Student: The target is an AraC/XylS-type helix-turn-helix protein from Gammaproteobacteria: MGRLPISLASEILNMHVRTIQRRLEQEGVVYKTLIEEMVLEQVLELLKQPDLSITQVGAKMGYSDSSHFTRAFKRQMNMTPRQYRKENLES

The starting design is a 92-residue minibinder: SRERRRERREIRRELREIRKPFLEAEAFALPNEDFDRLVDEFVKDPGVRARFRKAYRAFREIVEAGELSLSEARDLAENFAVLIVLAHRFER

Predicted complex (target, then binder):
Amino acid sequence: MGRLPISLASEILNMHVRTIQRRLEQEGVVYKTLIEEMVLEQVLELLKQPDLSITQVGAKMGYSDSSHFTRAFKRQMNMTPRQYRKENLES
Amino acid sequence: SRERRRERREIRRELREIRKPFLEAEAFALPNEDFDRLVDEFVKDPGVRARFRKAYRAFREIVEAGELSLSEARDLAENFAVLIVLAHRFER
């Protein structure tokens, strides 16, 4: 989920790949985890909307299969989207 | 390490701002005019702006042709958002 082809970044920024990596390290940022964290953050934000079903959240994030969505979420969060909603959003 | 945490928070804030129009757009694909405005807001180098626009038009053509799954379109939109943030910060 969410990968930047570093070659595209190199072309658009007109920077060698090593230079991009060095600048990211100077900022304390691991590029790959940025995308993963932001995708997850968006999912969590959608889960705060009680009118959206778990299936609808997955669909808004581009998952064609809610089983895929649930597995990906559980891998990152160690709980299902439904469990997360119940435990973190009932107050 | 405080400096690194501050930088991560700023990058996350910028990325949230830049991602939002994509996530609200049909098939995660901003119209070209909206994308150009977003790039112009965050990126000042004219060469970098031009390359963003060129790459994005190619993306739009693929989306309009129906050749991407919805998850692929989201991934590309998020990649463009990340690239805009990187371009913005590398100019600093």
């Amino acid at each position: 989920m969410g990968r930047l082809p570093i070659s595209l970044a190199s072309e658009i920024l007109n920077m060698h790949v090593r230079t991009i990596q060095r600048r990211l390290e100077q900022e304390g940022v691991v590029y790959k985890t940025l995308i993963e964290e932001m995708v997850l953050e968006q999912v969590l934000e959608l889960l705060k909307q009680p009118d959206l079903s778990i299936t609808q959240v997955g669909a808004k994030m581009g998952y064609s299969d809610s089983s895929h969505f649930t597995r990906a979420f559980k891998r990152q969060m160690n709980m299902t989207p439904r469990q997360y909603r119940k435990e973190n959003l009932e107050s | 390490s405080r400096e690194r945490r501050r930088e991560r928070r700023e990058i996350r804030r910028e990325l949230r701002e830049i991602r939002k129009p994509f996530l609200e757009a049909e098939a995660f694909a901003l119209p070209n005019e909206d994308f150009d405005r977003l790039v112009d807001e965050f990126v000042k180098d004219p060469g970098v702006r031009a390359r963003f626009r060129k790459a994005y038009r190619a993306f739009r053509e693929i989306v309009e042709a129906g050749e991407l799954s919805l998850s692929e379109a989201r991934d590309l939109a998020e990649n463009f958002a990340v690239l805009i943030v990187l371009a913005h910060r590398f100019e600093r």

Where do they meet?

Tutor: On a mostly helical surface. Binder helix 1 lies along target L34, M38 and E41, helix 3 meets target I12, and helix 4 covers target L8, Y31 and I35. A binder loop reaches target M61 and G62. All structures and outcomes here are computed predictions, not assay results.

Student: In the first step, helix 3's V48 grazes target I12 and L13. How does V48→I affect recognition?

Tutor: Predicted recognition is essentially the same. Isoleucine rests on target L13, but binder R51 loses a hydrogen bond to the target backbone, perhaps an even trade. The start remains the current lead.

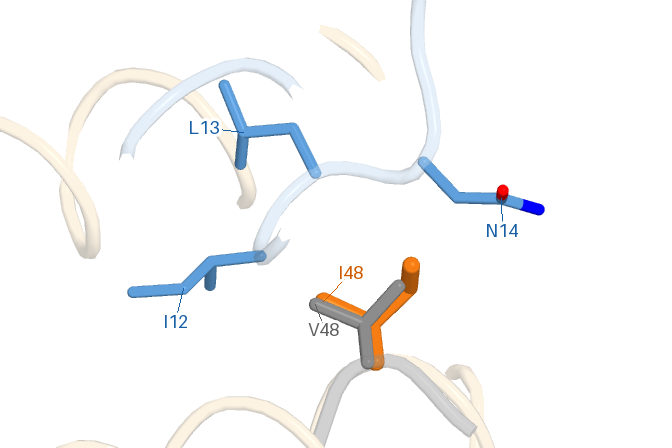
V48→I near target I12, L13 and N14, with the old side chain gray, the new one orange and target residues blue. The close-ups each come from a single predicted structure, whose polar contacts are dashed; the text counts only contacts that most of the models share.

Student: Helix 4's V82 touches target Y31 and I35. True or false: V82→I weakens binding.

Tutor: False; predicted binding is about as good, and the lead stays. Isoleucine keeps only target I35, and binder S71 and R74 lose hydrogen bonds, at no evident cost.

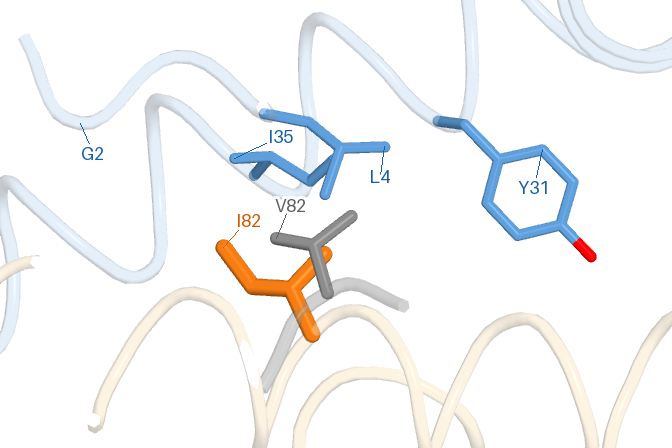
V82→I near target Y31 and I35.

Student: Helix 4's A87 brushes target L13. Would A87→W be preferred over the current lead?

Tutor: No, the lead is predicted to bind better. The variant has no reliable placement, so crowding by tryptophan is only a guess.

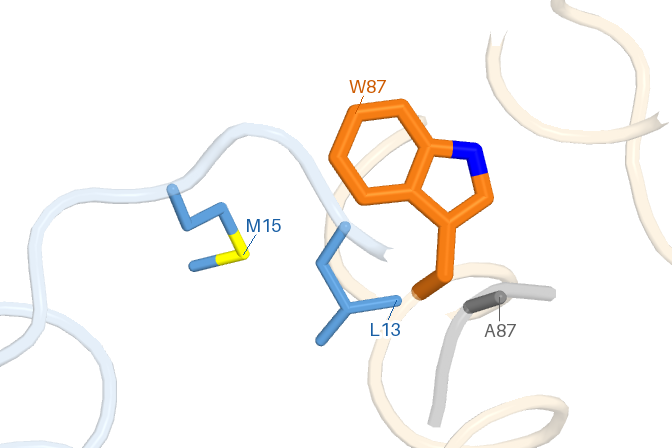
A87→W beside target L13 and M15.

Student: Helix 3's F52 rests on target I12. Would F52→K make the binder better?

Tutor: Probably not; it looks worse, and its binding position is uncertain. A charged lysine plausibly makes a poor partner for that hydrophobic side chain.

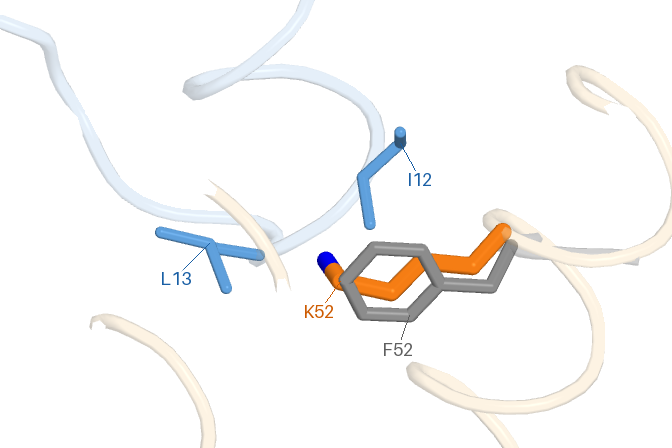
F52→K, overlaid on the earlier design's pose, with target I12 and L13.

Student: Back to binder V82, against target Y31 and I35: what does V82→W do to recognition?

Tutor: It looks essentially unchanged. Tryptophan keeps both contacts and adds target L34, so there seems to be room, though bulk alone earns nothing.

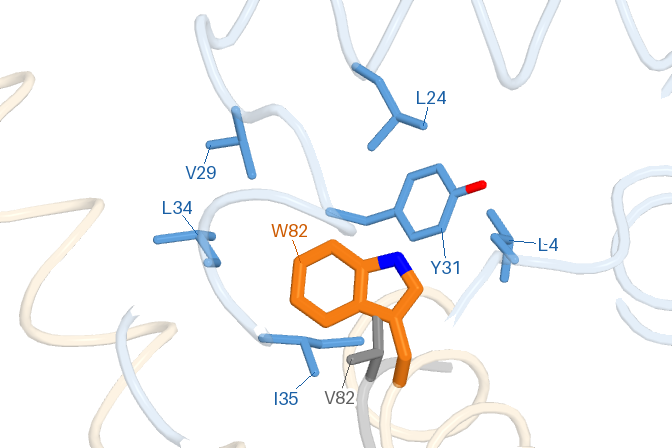
V82→W among target Y31, L34 and I35.

Student: In helix 1, R4 touches target G28, while R16 touches target M38 and forms a salt bridge with E41. True or false: R4→V with R16→K binds less well.

Tutor: False; modelled binding is comparable, so the start stays. Valine has no lasting contact, and lysine keeps target M38 without the bridge. Binder R19 newly reaches target I35, which may compensate.

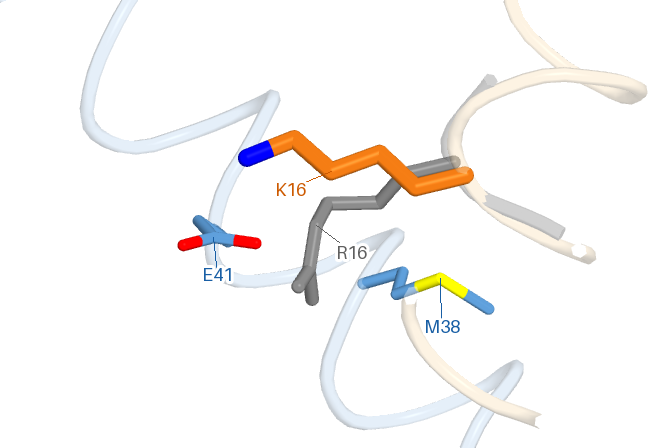
R16→K beside target M38 and E41.

Student: In helix 4, L70 skims target A59 and G62, and R89 skims target R23. Would L70→K with R89→L be preferred?

Tutor: No; neither design is predicted to bind better. Lysine finds no steady partner, and leucine only grazes target R23 and V30. The binder shifts, gaining packing on target E37 and M38 while losing hydrogen bonds to M61 and G62, changes that may cancel.

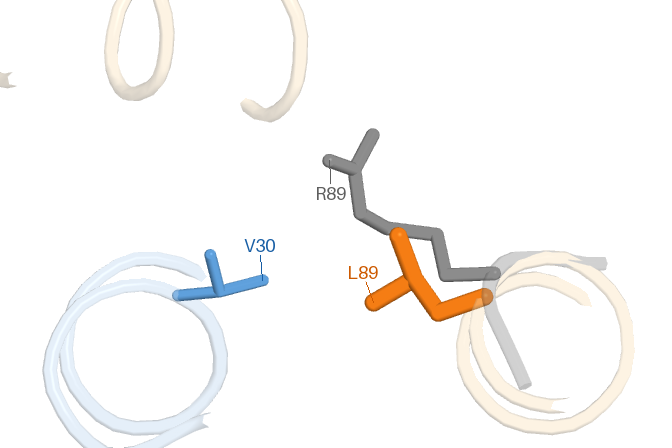
R89→L near target V30, with the old binder overlaid on the new pose.

Student: Helix 1's I11 sits against target V29 and L34. Would I11→L improve the binder?

Tutor: Probably, yes, and it joins the current lead. Leucine keeps only target V29, but binder N79 gains a hydrogen bond to target Y31. The different branching may let the helices settle better.

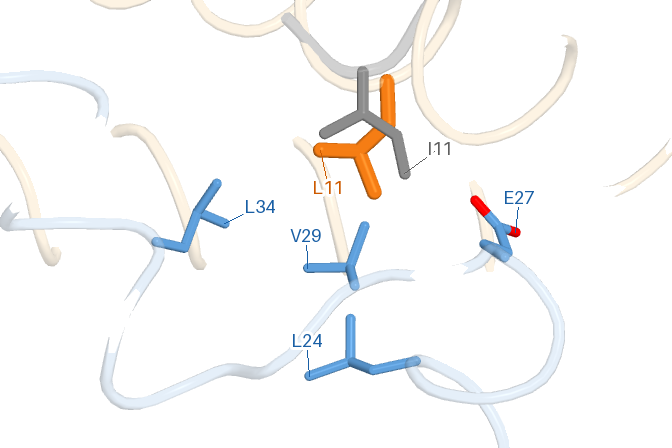
I11→L near target V29 and L34.

Student: Binder R4 now lightly touches target E25 through G28. How does R4→M affect recognition?

Tutor: Predicted recognition suffers. Methionine lies against target G28, while binder N79 loses its hydrogen bond to target Y31 and binder V82 its packing there. Removing a positive charge near glutamates might matter, but valine was tolerated in the earlier pair, so the cause is unclear.

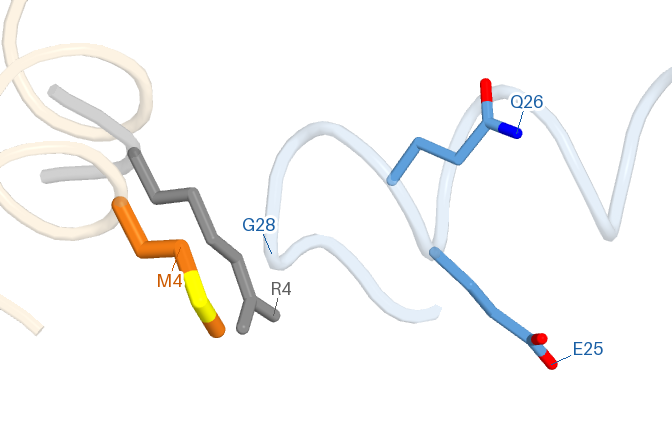
R4→M beside target E25, Q26 and G28.

Student: Helix 4's N79 touches target R3, L4 and I35 and hydrogen-bonds to Y31. True or false: N79→I weakens binding.

Tutor: False; it is expected to bind about as well, so the lead keeps asparagine. Isoleucine contacts target L4, P5 and I35, and that nonpolar packing may offset the lost bond.

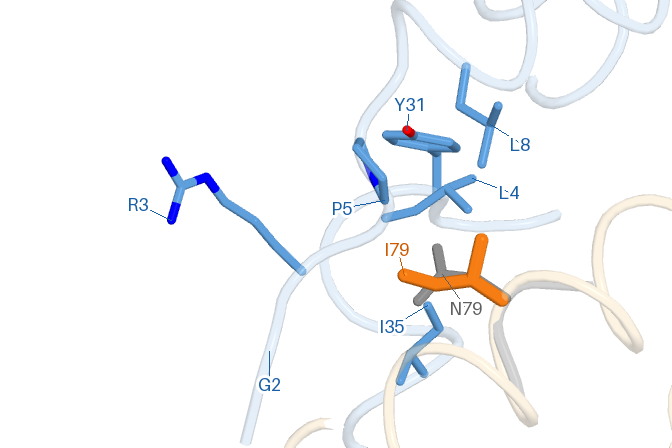
N79→I among target L4, P5, Y31 and I35.

Student: Next door, binder F80 leans on target L4. Would F80→L be preferred?

Tutor: No, the prediction favors the current lead. No dependable bound arrangement emerges; perhaps leucine cannot fill the space the ring occupied.

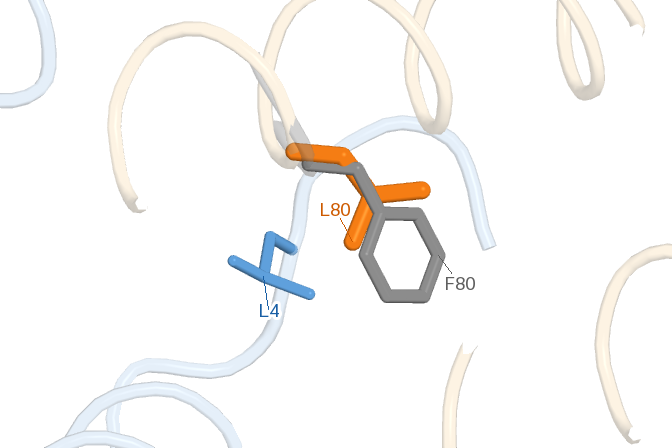
F80→L beside target L4.

Student: Helix 3's I62 has no stable target contact, and binder V82 now touches target Y31 and L34. Would I62→A with V82→L make the binder better?

Tutor: Probably, yes, by a large margin, and both are carried forward. Leucine spans target Y31, L34 and I35, alanine grazes target M1, and binder N79 gains a hydrogen bond to the backbone of target P5. Leucine may fit this patch better than isoleucine or tryptophan, but this step cannot separate the two mutations.

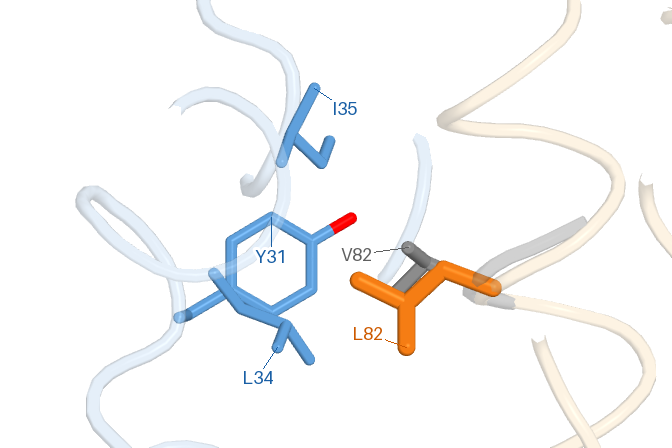
V82→L against target Y31, L34 and I35.

Student: Helix 1's L15 covers target L34 and M38. What is the effect of L15→A on recognition?

Tutor: It suffers greatly in the prediction. Alanine reaches only target M38, the binder shifts, and its R19 and L23 lose their hold on target M38 and Q42. Leucine's bulk probably keeps helix 1 seated.

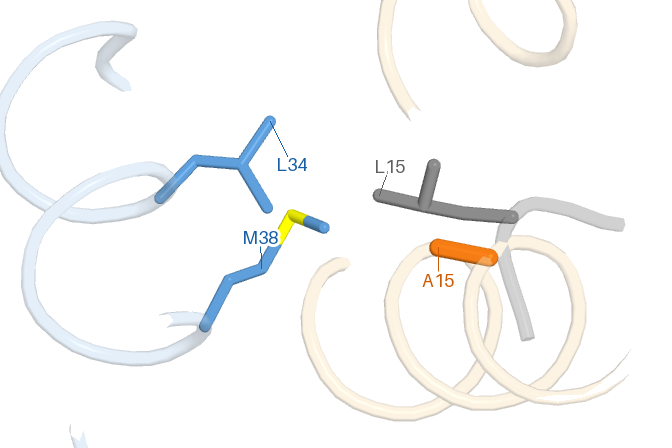
L15→A beside target L34 and M38.

Student: Binder N79 now touches target P5 and I35, and hydrogen-bonds to Y31 and the P5 backbone. True or false: N79→F binds less well.

Tutor: True, predicted binding is far weaker. The ring contacts target L4, P5, L8 and A9 but can make neither hydrogen bond. Binder F80 and L83 also lose target L8, suggesting that it crowds its neighbors.

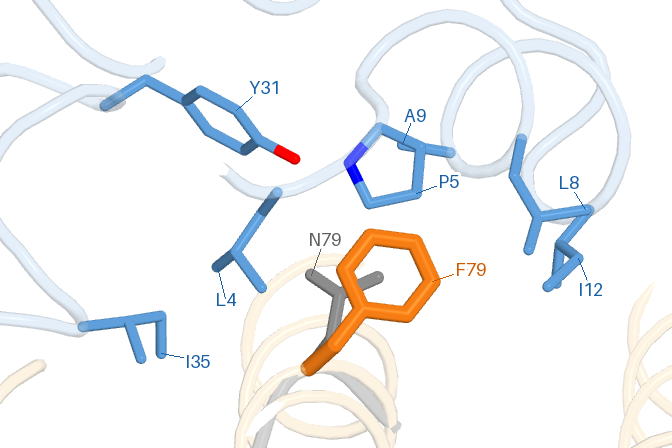
N79→F among target L4, P5, L8, A9 and Y31.

Student: Helix 4's L83 contacts target L8, A9 and Y31. Would L83→I be preferred?

Tutor: Yes, it is predicted to bind better and becomes the current lead. Isoleucine keeps target L8 and A9 and trades Y31 for I12 and L13, while binder F80 also reaches target I12. Branching nearer the backbone seems to suit this hydrophobic helix face.

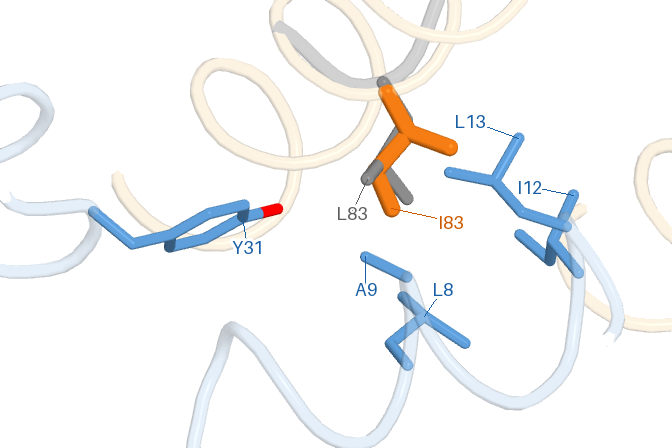
L83→I among target L8, A9, I12, L13 and Y31.

Student: The binder's loop residue F28 lies on target M61 and G62. Would F28→L help?

Tutor: Probably not; it looks far worse. Leucine merely brushes target Q42, and binder R12 loses packing and its salt bridge to target E41. The broad ring likely anchors this edge of the interface.

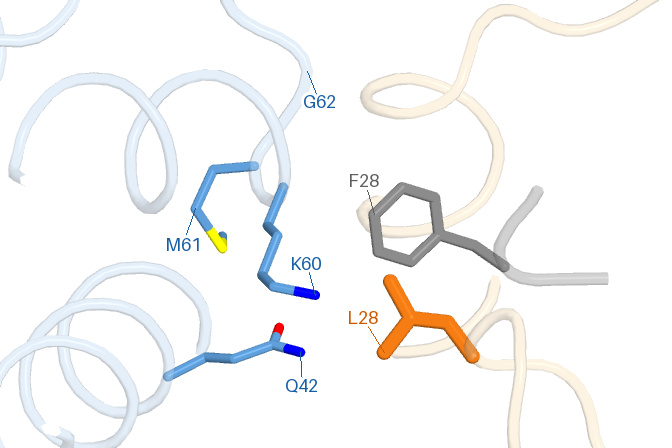
F28→L near target Q42, M61 and G62.

Student: Helix 3's F59 just reaches target M1, as binder A87 does target L13. How do F59→L and A87→L together affect recognition?

Tutor: Predicted recognition falls sharply, with no trustworthy pose to explain it. Tryptophan at binder position 87 also hurt, hinting at limited room, but either mutation could be responsible.

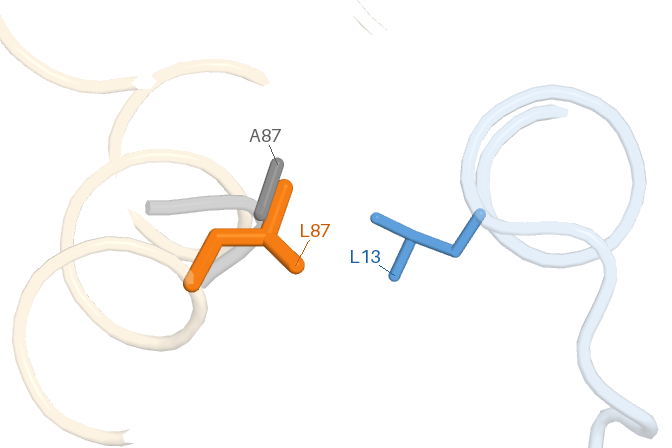
A87→L beside target L13.

Student: Binder N79 sits against target P5, Y31 and I35, still hydrogen-bonded to the first two. True or false: N79→H weakens binding.

Tutor: True, it is expected to bind less well. Histidine keeps the packing and the bond to target Y31, but loses the one to the P5 backbone, the likely cost. Isoleucine was tolerated in a lead that lacked that bond.

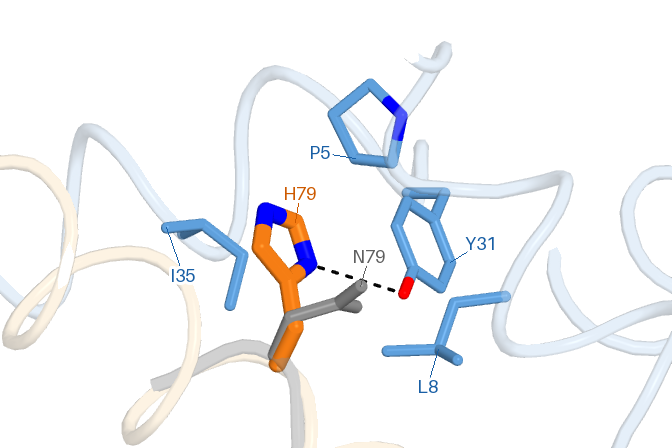
N79→H among target P5, L8, Y31 and I35.

Student: Helix 1's E7 touches target E27, a like charge. Would E7→R be preferred?

Tutor: No; neither is predicted to bind better. Arginine removes the repulsion and touches target E27 without forming a salt bridge. Water may screen the charges here.

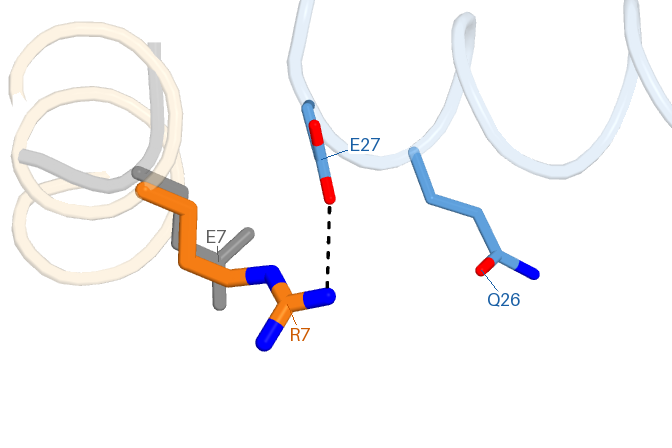
E7→R beside target Q26 and E27.

Student: Which design is best overall?

Tutor: The one carrying I11→L, I62→A, V82→L and L83→I. It is predicted to bind far better than the start, with a confidently modelled interface: SRERRRERRELRRELREIRKPFLEAEAFALPNEDFDRLVDEFVKDPGVRARFRKAYRAFREAVEAGELSLSEARDLAENFALIIVLAHRFER

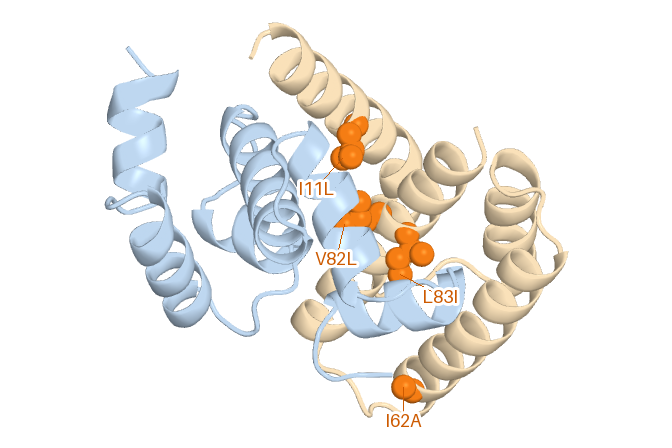
The final complex, with the target pale blue, the binder pale orange and side chains that differ from the start as orange spheres.

Student: So what does this target want from a binder?

Tutor: The predictions favor well-fitted hydrophobic side chains on helix 4: isoleucine at 83 against target L8, A9, I12 and L13, phenylalanine at 80, and leucine at 82 against target Y31, L34 and I35, though that leucine's benefit is seen only alongside alanine at binder position 62. Among them, binder N79 supplies hydrogen bonds to target P5 and Y31.

Elsewhere on the binder, they favor leucines at 11 and 15, and aromatic rings at 28, over target M61 and G62, and at 52, over target I12. Helix 1 arginines pair with target E37 and E41, although the bridge from binder R16 seems dispensable.

They disfavor shrinking binder positions 15, 28 or 80, lysine at 52, methionine at 4, rings at 79 and, probably, bulk at 87.